Scientist: The target is a bacterial four helix bundle protein, with this sequence: MFDFEKFEVYKKAKLFFNDITTFLEESKRLNNRISDQLYRAALSIPLNIAEGAGRYSKPDKRNFYTIARGSVFECTAIIDILHDKDMLSQNQKEEYYNKLEELSKMLSGLINSLR

The starting minibinder is: SREERIRRNARELVDVLRDNPGNAPRAFFDLLEQMYEDGELTLKEMRKLHKLFINNMPDPKDEESLEEFKEMIEDVLRSQ

The predicted pose of the binder on its target:
């Protein structure tokens, strides 16, 4: 049993990933390459949080949480590109940005606490 | 047979968790990617198993947790 299941950031990352997979399944018009990029970036967030939670040392934990935060930024960039191409509504972009901003802030807090 | 392959794949996926308790998520996802590249899993099956793992997070040190997760994997693969 991993302690990361108790972390609020893992729960939110899991919910975001599930939201993204639903969006991708419903968005048949997306280019396969862009779809795969968003899928992999979104999956990387909860995976790296879980990896960091399972590590003993602060530097290892911090490294994985930093990678997770990088994936949050990557999702943000891809969402912006999809909106610019009219593949997302403004409303969808704002909803995803709010979730990504929350994840980024939570991950930054975790990273700073492990200095 | 197909059922034998499903049971073998589920066993291998659970074995990698059991054998790598300190690195279970990475080991599990690496094996899924390998199975996909080898043609043992479709892209759809691999992605369903990604979601299954993320949503259930089995405890690699708890044999009942692993057995329960093995059955979940088999169910996903049978539904394909």

The structures and outcomes we discuss come from a structural model, so they are plausible predictions that no measurement has confirmed.

What does the mutation R47T do? The binder's Arg47, in helix 3, forms a salt bridge with target Asp36 and rests against Tyr39.

Colleague: That candidate is expected to be a much weaker binder, and the model cannot place it reliably. Threonine is short and uncharged, so it probably gives up both interactions.

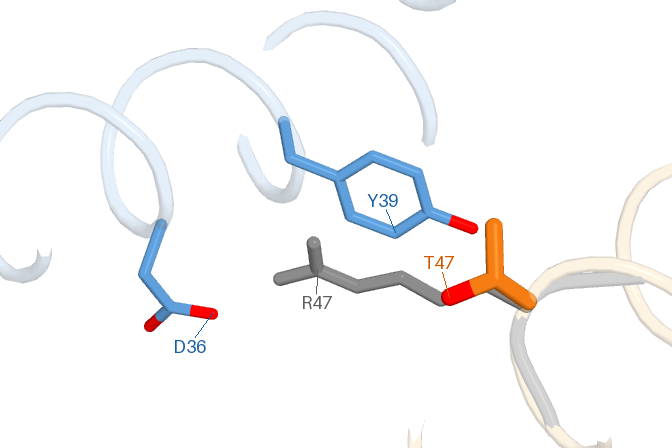
R47T laid onto the earlier pose near target Asp36 and Tyr39, with the old side chain gray, the new one orange and target residues blue. These views use one predicted model apiece and draw its polar contacts as dashes; the text counts only contacts that most of the models share.

Scientist: And R47M, at that same contact with target Asp36 and Tyr39?

Colleague: Again we expect a much weaker binder, with no dependable pose. Methionine is long and flexible but neutral, which suggests that reach cannot replace the positive charge.

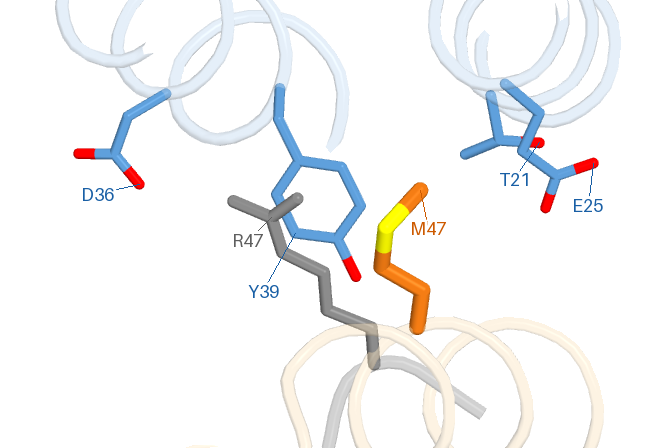
R47M with target Thr21, Glu25, Asp36 and Tyr39.

Scientist: The binder's loop residue Asn23 hydrogen-bonds to target Arg55. What about N23Q?

Colleague: Predicted binding is about the same. Gln23 only grazes target Glu51 and Arg55, and binder Arg26 loses its salt bridge to that glutamate. Neither bond seems essential.

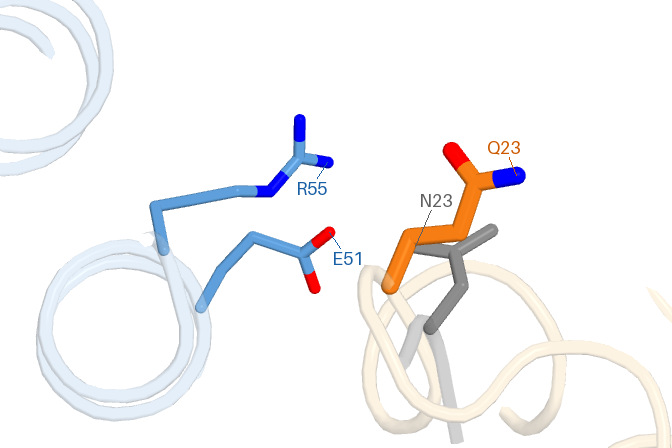
N23Q with target Glu51 and Arg55.

Scientist: D59G changes a binder loop residue with no steady target contact. Does it matter?

Colleague: It is expected to be neither a stronger nor a weaker binder. Gly59 also stays clear of the target, so the starting design remains the running best.

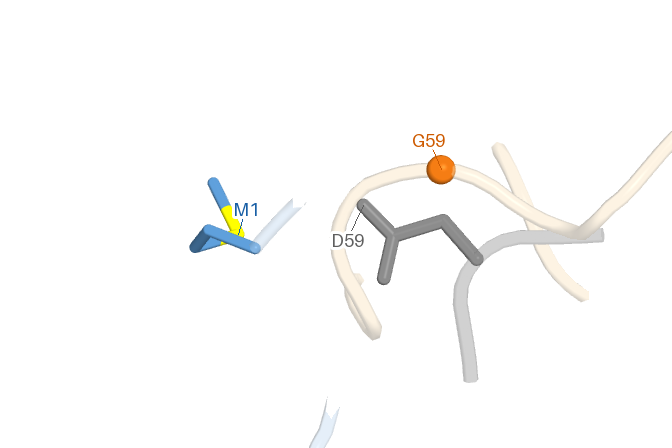
D59G with target Met1.

Scientist: Next, N23S comes with H50Q. Binder Asn23 bonds to target Arg55, while binder His50, in helix 3, hydrogen-bonds to target Tyr39 and packs against it and Leu43.

Colleague: This pair is expected to make a stronger binder and becomes the running best. Ser23 hardly reaches the target, and Gln50 keeps the hydrogen bond with less packing. Binder Pro25 gains contact with target Ala50, while binder Arg26 loses its salt bridge. These contacts don't clearly explain the gain, and neither mutation can be credited alone.

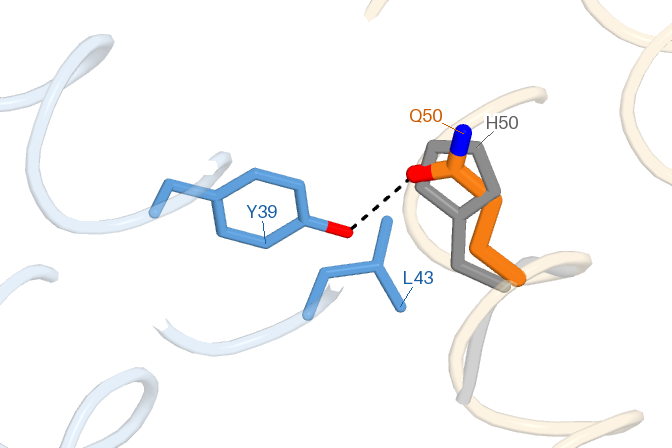
H50Q with target Tyr39 and Leu43.

Scientist: What about P25S with K51L? Binder Pro25, in helix 2, sits against target Ala50. Binder Lys51, in helix 3, lies on target Phe17 and Thr21 and hydrogen-bonds to the threonine.

Colleague: The prediction is a much weaker binder, without a trustworthy pose. Serine lacks proline's rigid ring and leucine's side chain cannot hydrogen-bond, so either could be responsible.

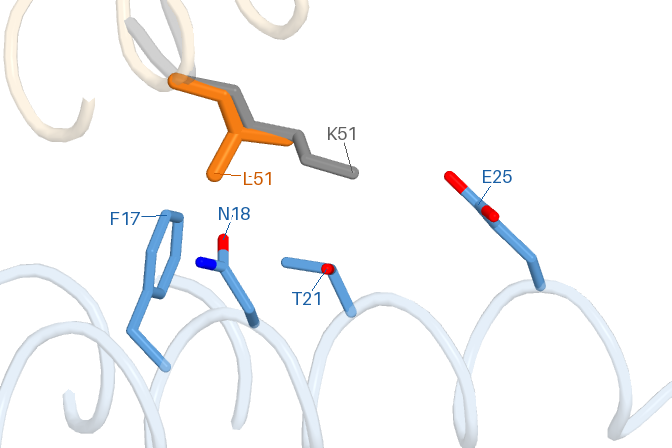
K51L laid onto the earlier pose, with target Phe17, Asn18, Thr21 and Glu25.

Scientist: Binder Asn55, in helix 3, touches target Lys14 and hydrogen-bonds to Asn18. How does N55Y fare?

Colleague: It is expected to be a weaker binder, and its placement is uncertain. A bulky ring may not fit where the small amide made its bond.

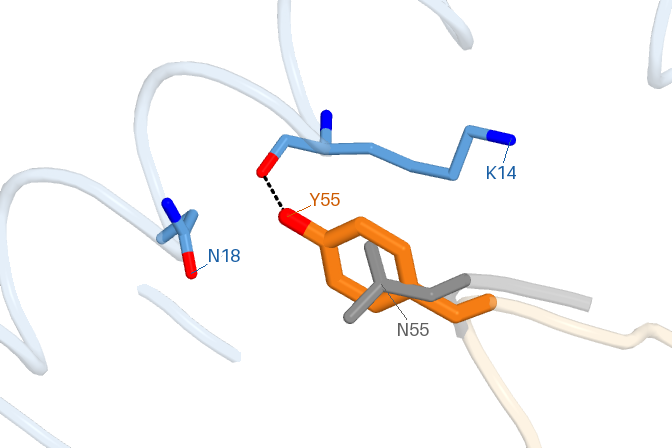
N55Y with target Lys14 and Asn18.

Scientist: Now R47M with E68K? Binder Arg47 holds target Asp36 and Tyr39, while binder Glu68, in helix 4, has no lasting target contact.

Colleague: We expect a weaker binder than the running best. Met47 still lies against Tyr39, and Lys68 stays out of the interface. The missing salt bridge is the likely cause, consistent with R47M alone.

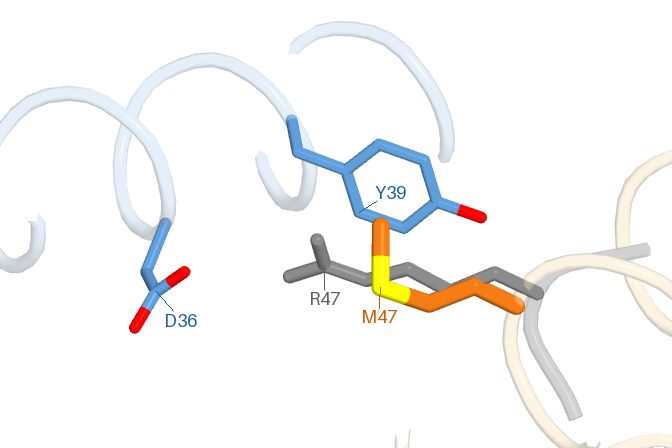
R47M with target Asp36 and Tyr39.

Scientist: What does P25Q do to the binder proline resting on target Ala50?

Colleague: A weaker binder is predicted. Gln25 packs against target Leu47 and hydrogen-bonds to its backbone, but binder Arg26 loses a backbone hydrogen bond to target Glu51, and binder Ile54 shifts off target Pro46. The longer side chain may disturb how the helices sit.

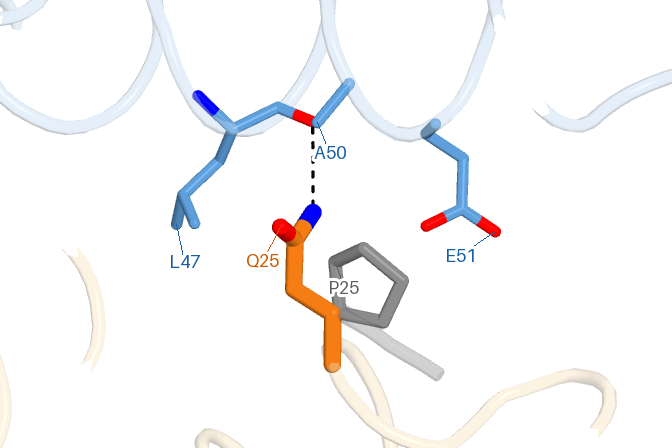
P25Q with target Leu47, Ala50 and Glu51.

Scientist: And D59N, at the binder's loop aspartate that has no regular target contact?

Colleague: Expected binding is essentially unchanged. Asn59 makes no steady contact either, so this position appears tolerant.

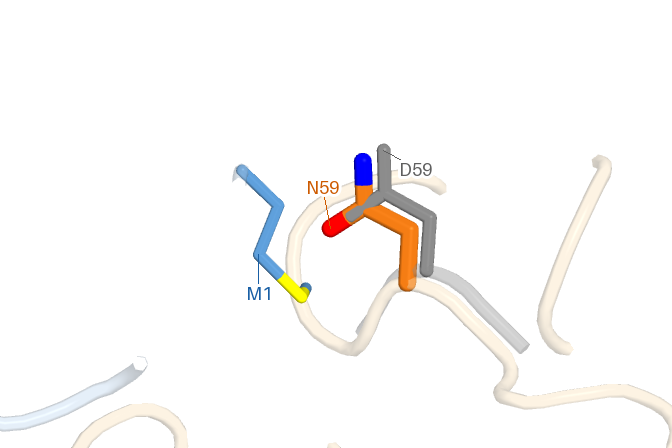
D59N with target Met1.

Scientist: Binder Met57, in the loop after helix 3, leans on target Tyr10. What happens with M57E?

Colleague: That is expected to give a weaker binder. Glu57 keeps the packing, hydrogen-bonds to Tyr10 and forms a salt bridge with target Lys14. However, binder Ile54 loses its backbone hydrogen bond to Tyr10, and binder Pro25 leaves target Ala50. The new polar bonds may not repay the cost of partly burying a charge.

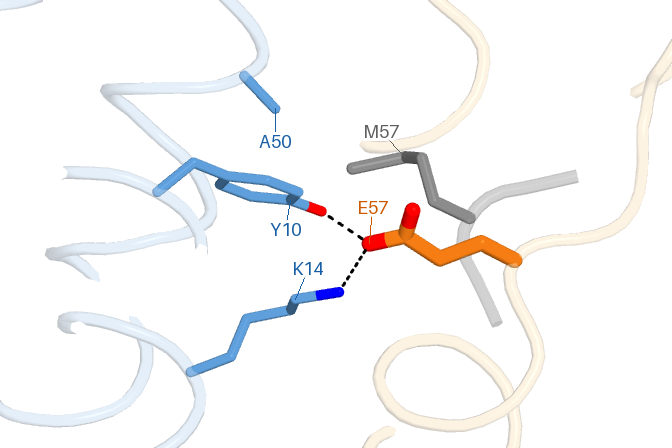
M57E with target Tyr10, Lys14 and Ala50.

Scientist: Consider K51R with I54M. Binder Lys51 contacts target Phe17 and Thr21. Binder Ile54, also in helix 3, packs against target Lys14, Leu43 and Pro46 and makes that backbone bond to Tyr10.

Colleague: Together they are expected to make a much weaker binder, for which no convincing pose emerges. Methionine may fit less snugly than branched isoleucine, or arginine may crowd its neighbors; the two cannot be separated.

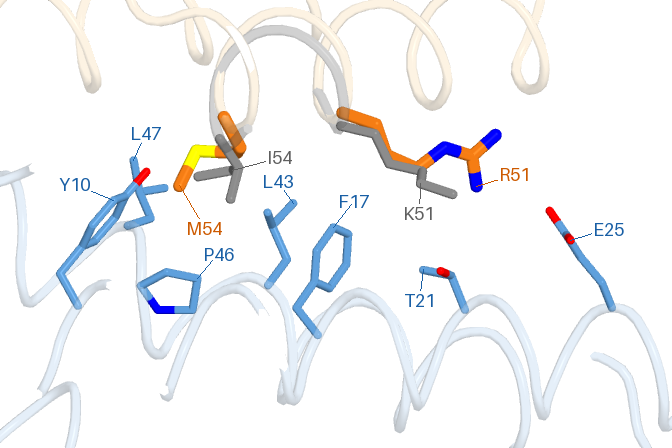
I54M and K51R with target Tyr10, Phe17, Thr21, Glu25, Leu43, Pro46 and Leu47.

Scientist: How about R47I with I54V? They replace the binder's arginine at target Asp36 and its isoleucine among target Tyr10, Lys14, Leu43 and Pro46.

Colleague: A much weaker binder is expected here too, and the pose is unresolved. Losing the arginine's charge could be enough, so the effect of the smaller valine is unknown.

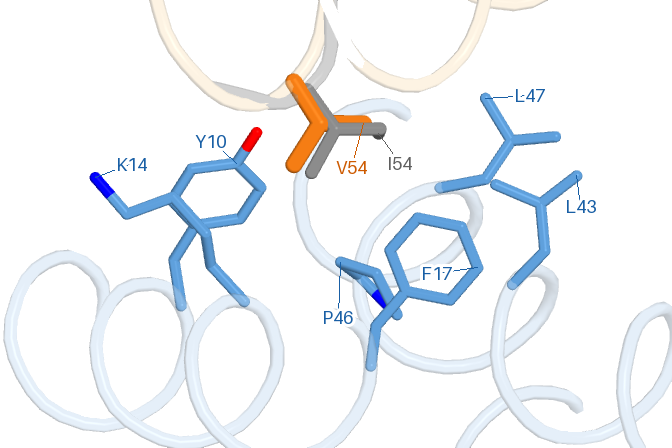
I54V laid onto the earlier pose, with target Tyr10, Lys14, Phe17, Leu43, Pro46 and Leu47.

Scientist: Binder Phe29, in helix 2, packs against target Leu43 and Leu47. What does F29V do?

Colleague: This candidate is expected to be a much stronger binder, and it becomes the running best. Val29 touches only Leu47, but binder Gly22 gains a backbone hydrogen bond to target Arg55, and binder Ile54 reaches target Phe17. Removing the large ring probably lets the binder settle closer.

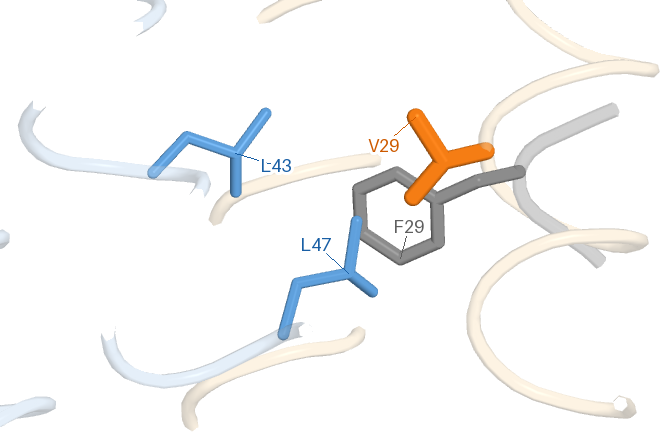
F29V with target Leu43 and Leu47.

Scientist: What about M35L with R47M? Binder Met35, in helix 2, has no steady target contact, and binder Arg47 still engages target Asp36 and Tyr39.

Colleague: The model points to a much weaker binder. Leu35 stays off the target, and Met47 retains only the Tyr39 contact. Binder Met57 and Pro60 now touch target Phe2, but binder Gly22 loses its hydrogen bond. The absent salt bridge is again the main suspect.

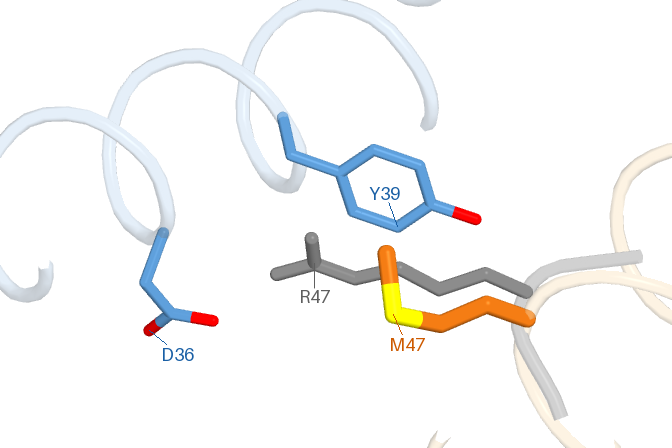
R47M with target Asp36 and Tyr39.

Scientist: The binder's own Leu43, in helix 3, makes no lasting contact with the target. And L43Y?

Colleague: It is expected to be a weaker binder. Tyr43 hydrogen-bonds to target Asp36, while binder Arg47 loses its salt bridge there. The tyrosine seems to displace a more valuable partner.

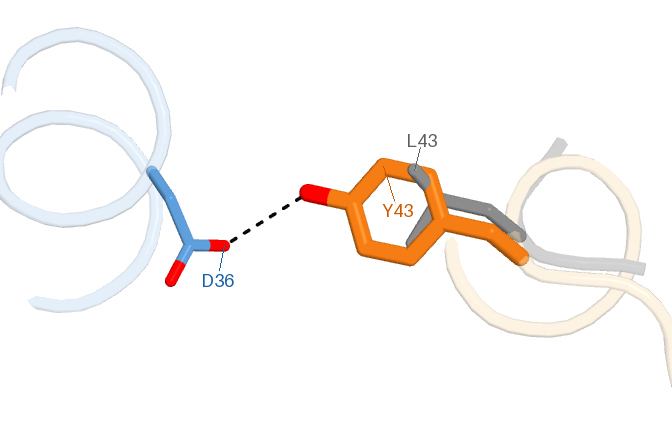
L43Y with target Asp36.

Scientist: K51E reverses the charge on the binder lysine that touches target Phe17 and bonds to Thr21. What follows?

Colleague: Little change in binding is predicted, so the running best stands. The binder's new glutamate packs against both residues, though it loses the hydrogen bond and sits near the like charge of target Glu25. Packing may count for more than charge here.

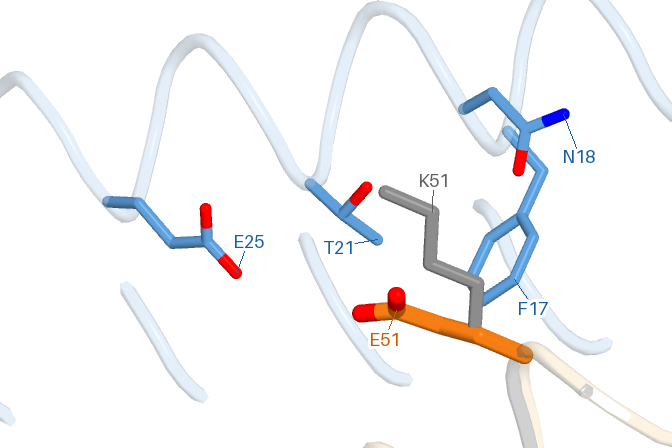
K51E with target Phe17, Asn18, Thr21 and Glu25.

Scientist: And E33D with L43Y? Neither binder Glu33, in helix 2, nor binder Leu43 steadily touches the target.

Colleague: We expect a much weaker binder. Asp33 forms a salt bridge with target Arg40, but Tyr43 again takes target Asp36 from binder Arg47. The drop exceeds that of L43Y alone, so E33D appears to add to the harm, though the contacts don't show why.

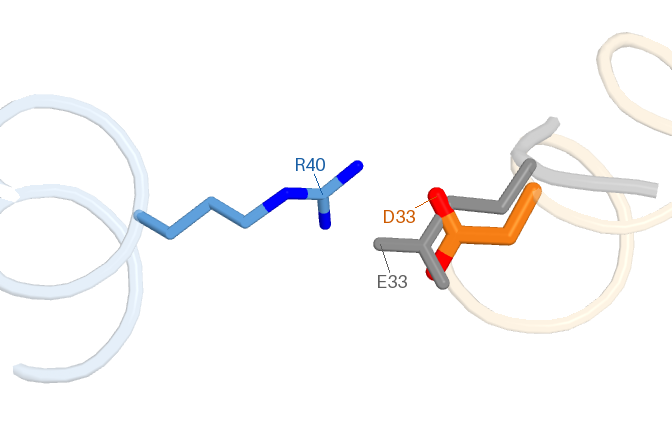
E33D with target Arg40.

Scientist: Which design is best overall?

Colleague: The one carrying N23S, F29V and H50Q, which has a confidently modelled interface and is expected to be a much stronger binder than the start. Its sequence is: SREERIRRNARELVDVLRDNPGSAPRAFVDLLEQMYEDGELTLKEMRKLQKLFINNMPDPKDEESLEEFKEMIEDVLRSQ

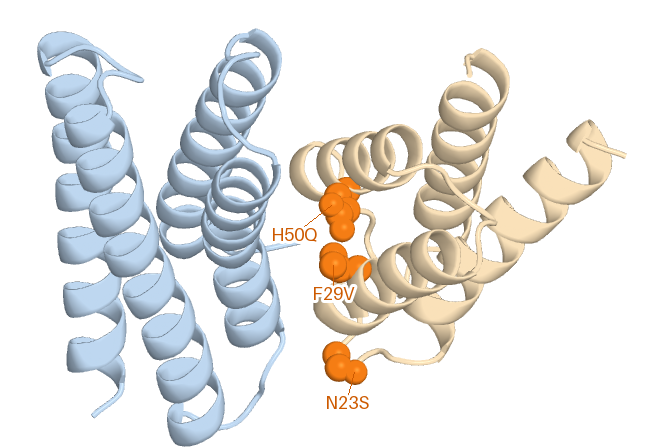
The final complex, with the target pale blue, the binder pale orange and side chains that differ from the start as orange spheres.

Scientist: So what does this target want from a binder?

Colleague: Most consistently, the predictions favor arginine at binder position 47, paired with target Asp36 and lying against Tyr39. Along the same helix, binder Gln50 and Asn55 supply amides that hydrogen-bond to target Tyr39 and Asn18. Binder Ile54 provides hydrophobic packing among target Lys14, Phe17, Leu43 and Pro46, although it is never changed alone. Binder position 51 accepts lysine or glutamate against target Phe17, and position 59 is flexible in its demands.

Near target Leu47 and Ala50, the predictions favor compact, nonpolar side chains, namely binder Val29 and Pro25, with binder Met57 covering target Tyr10. They argue against aromatic bulk at binder positions 29 and 55, glutamine at 25, glutamate at 57 and a tyrosine at 43 that competes for target Asp36. A new hydrogen bond or salt bridge is not predicted to help when it displaces the contacts that seat the binder.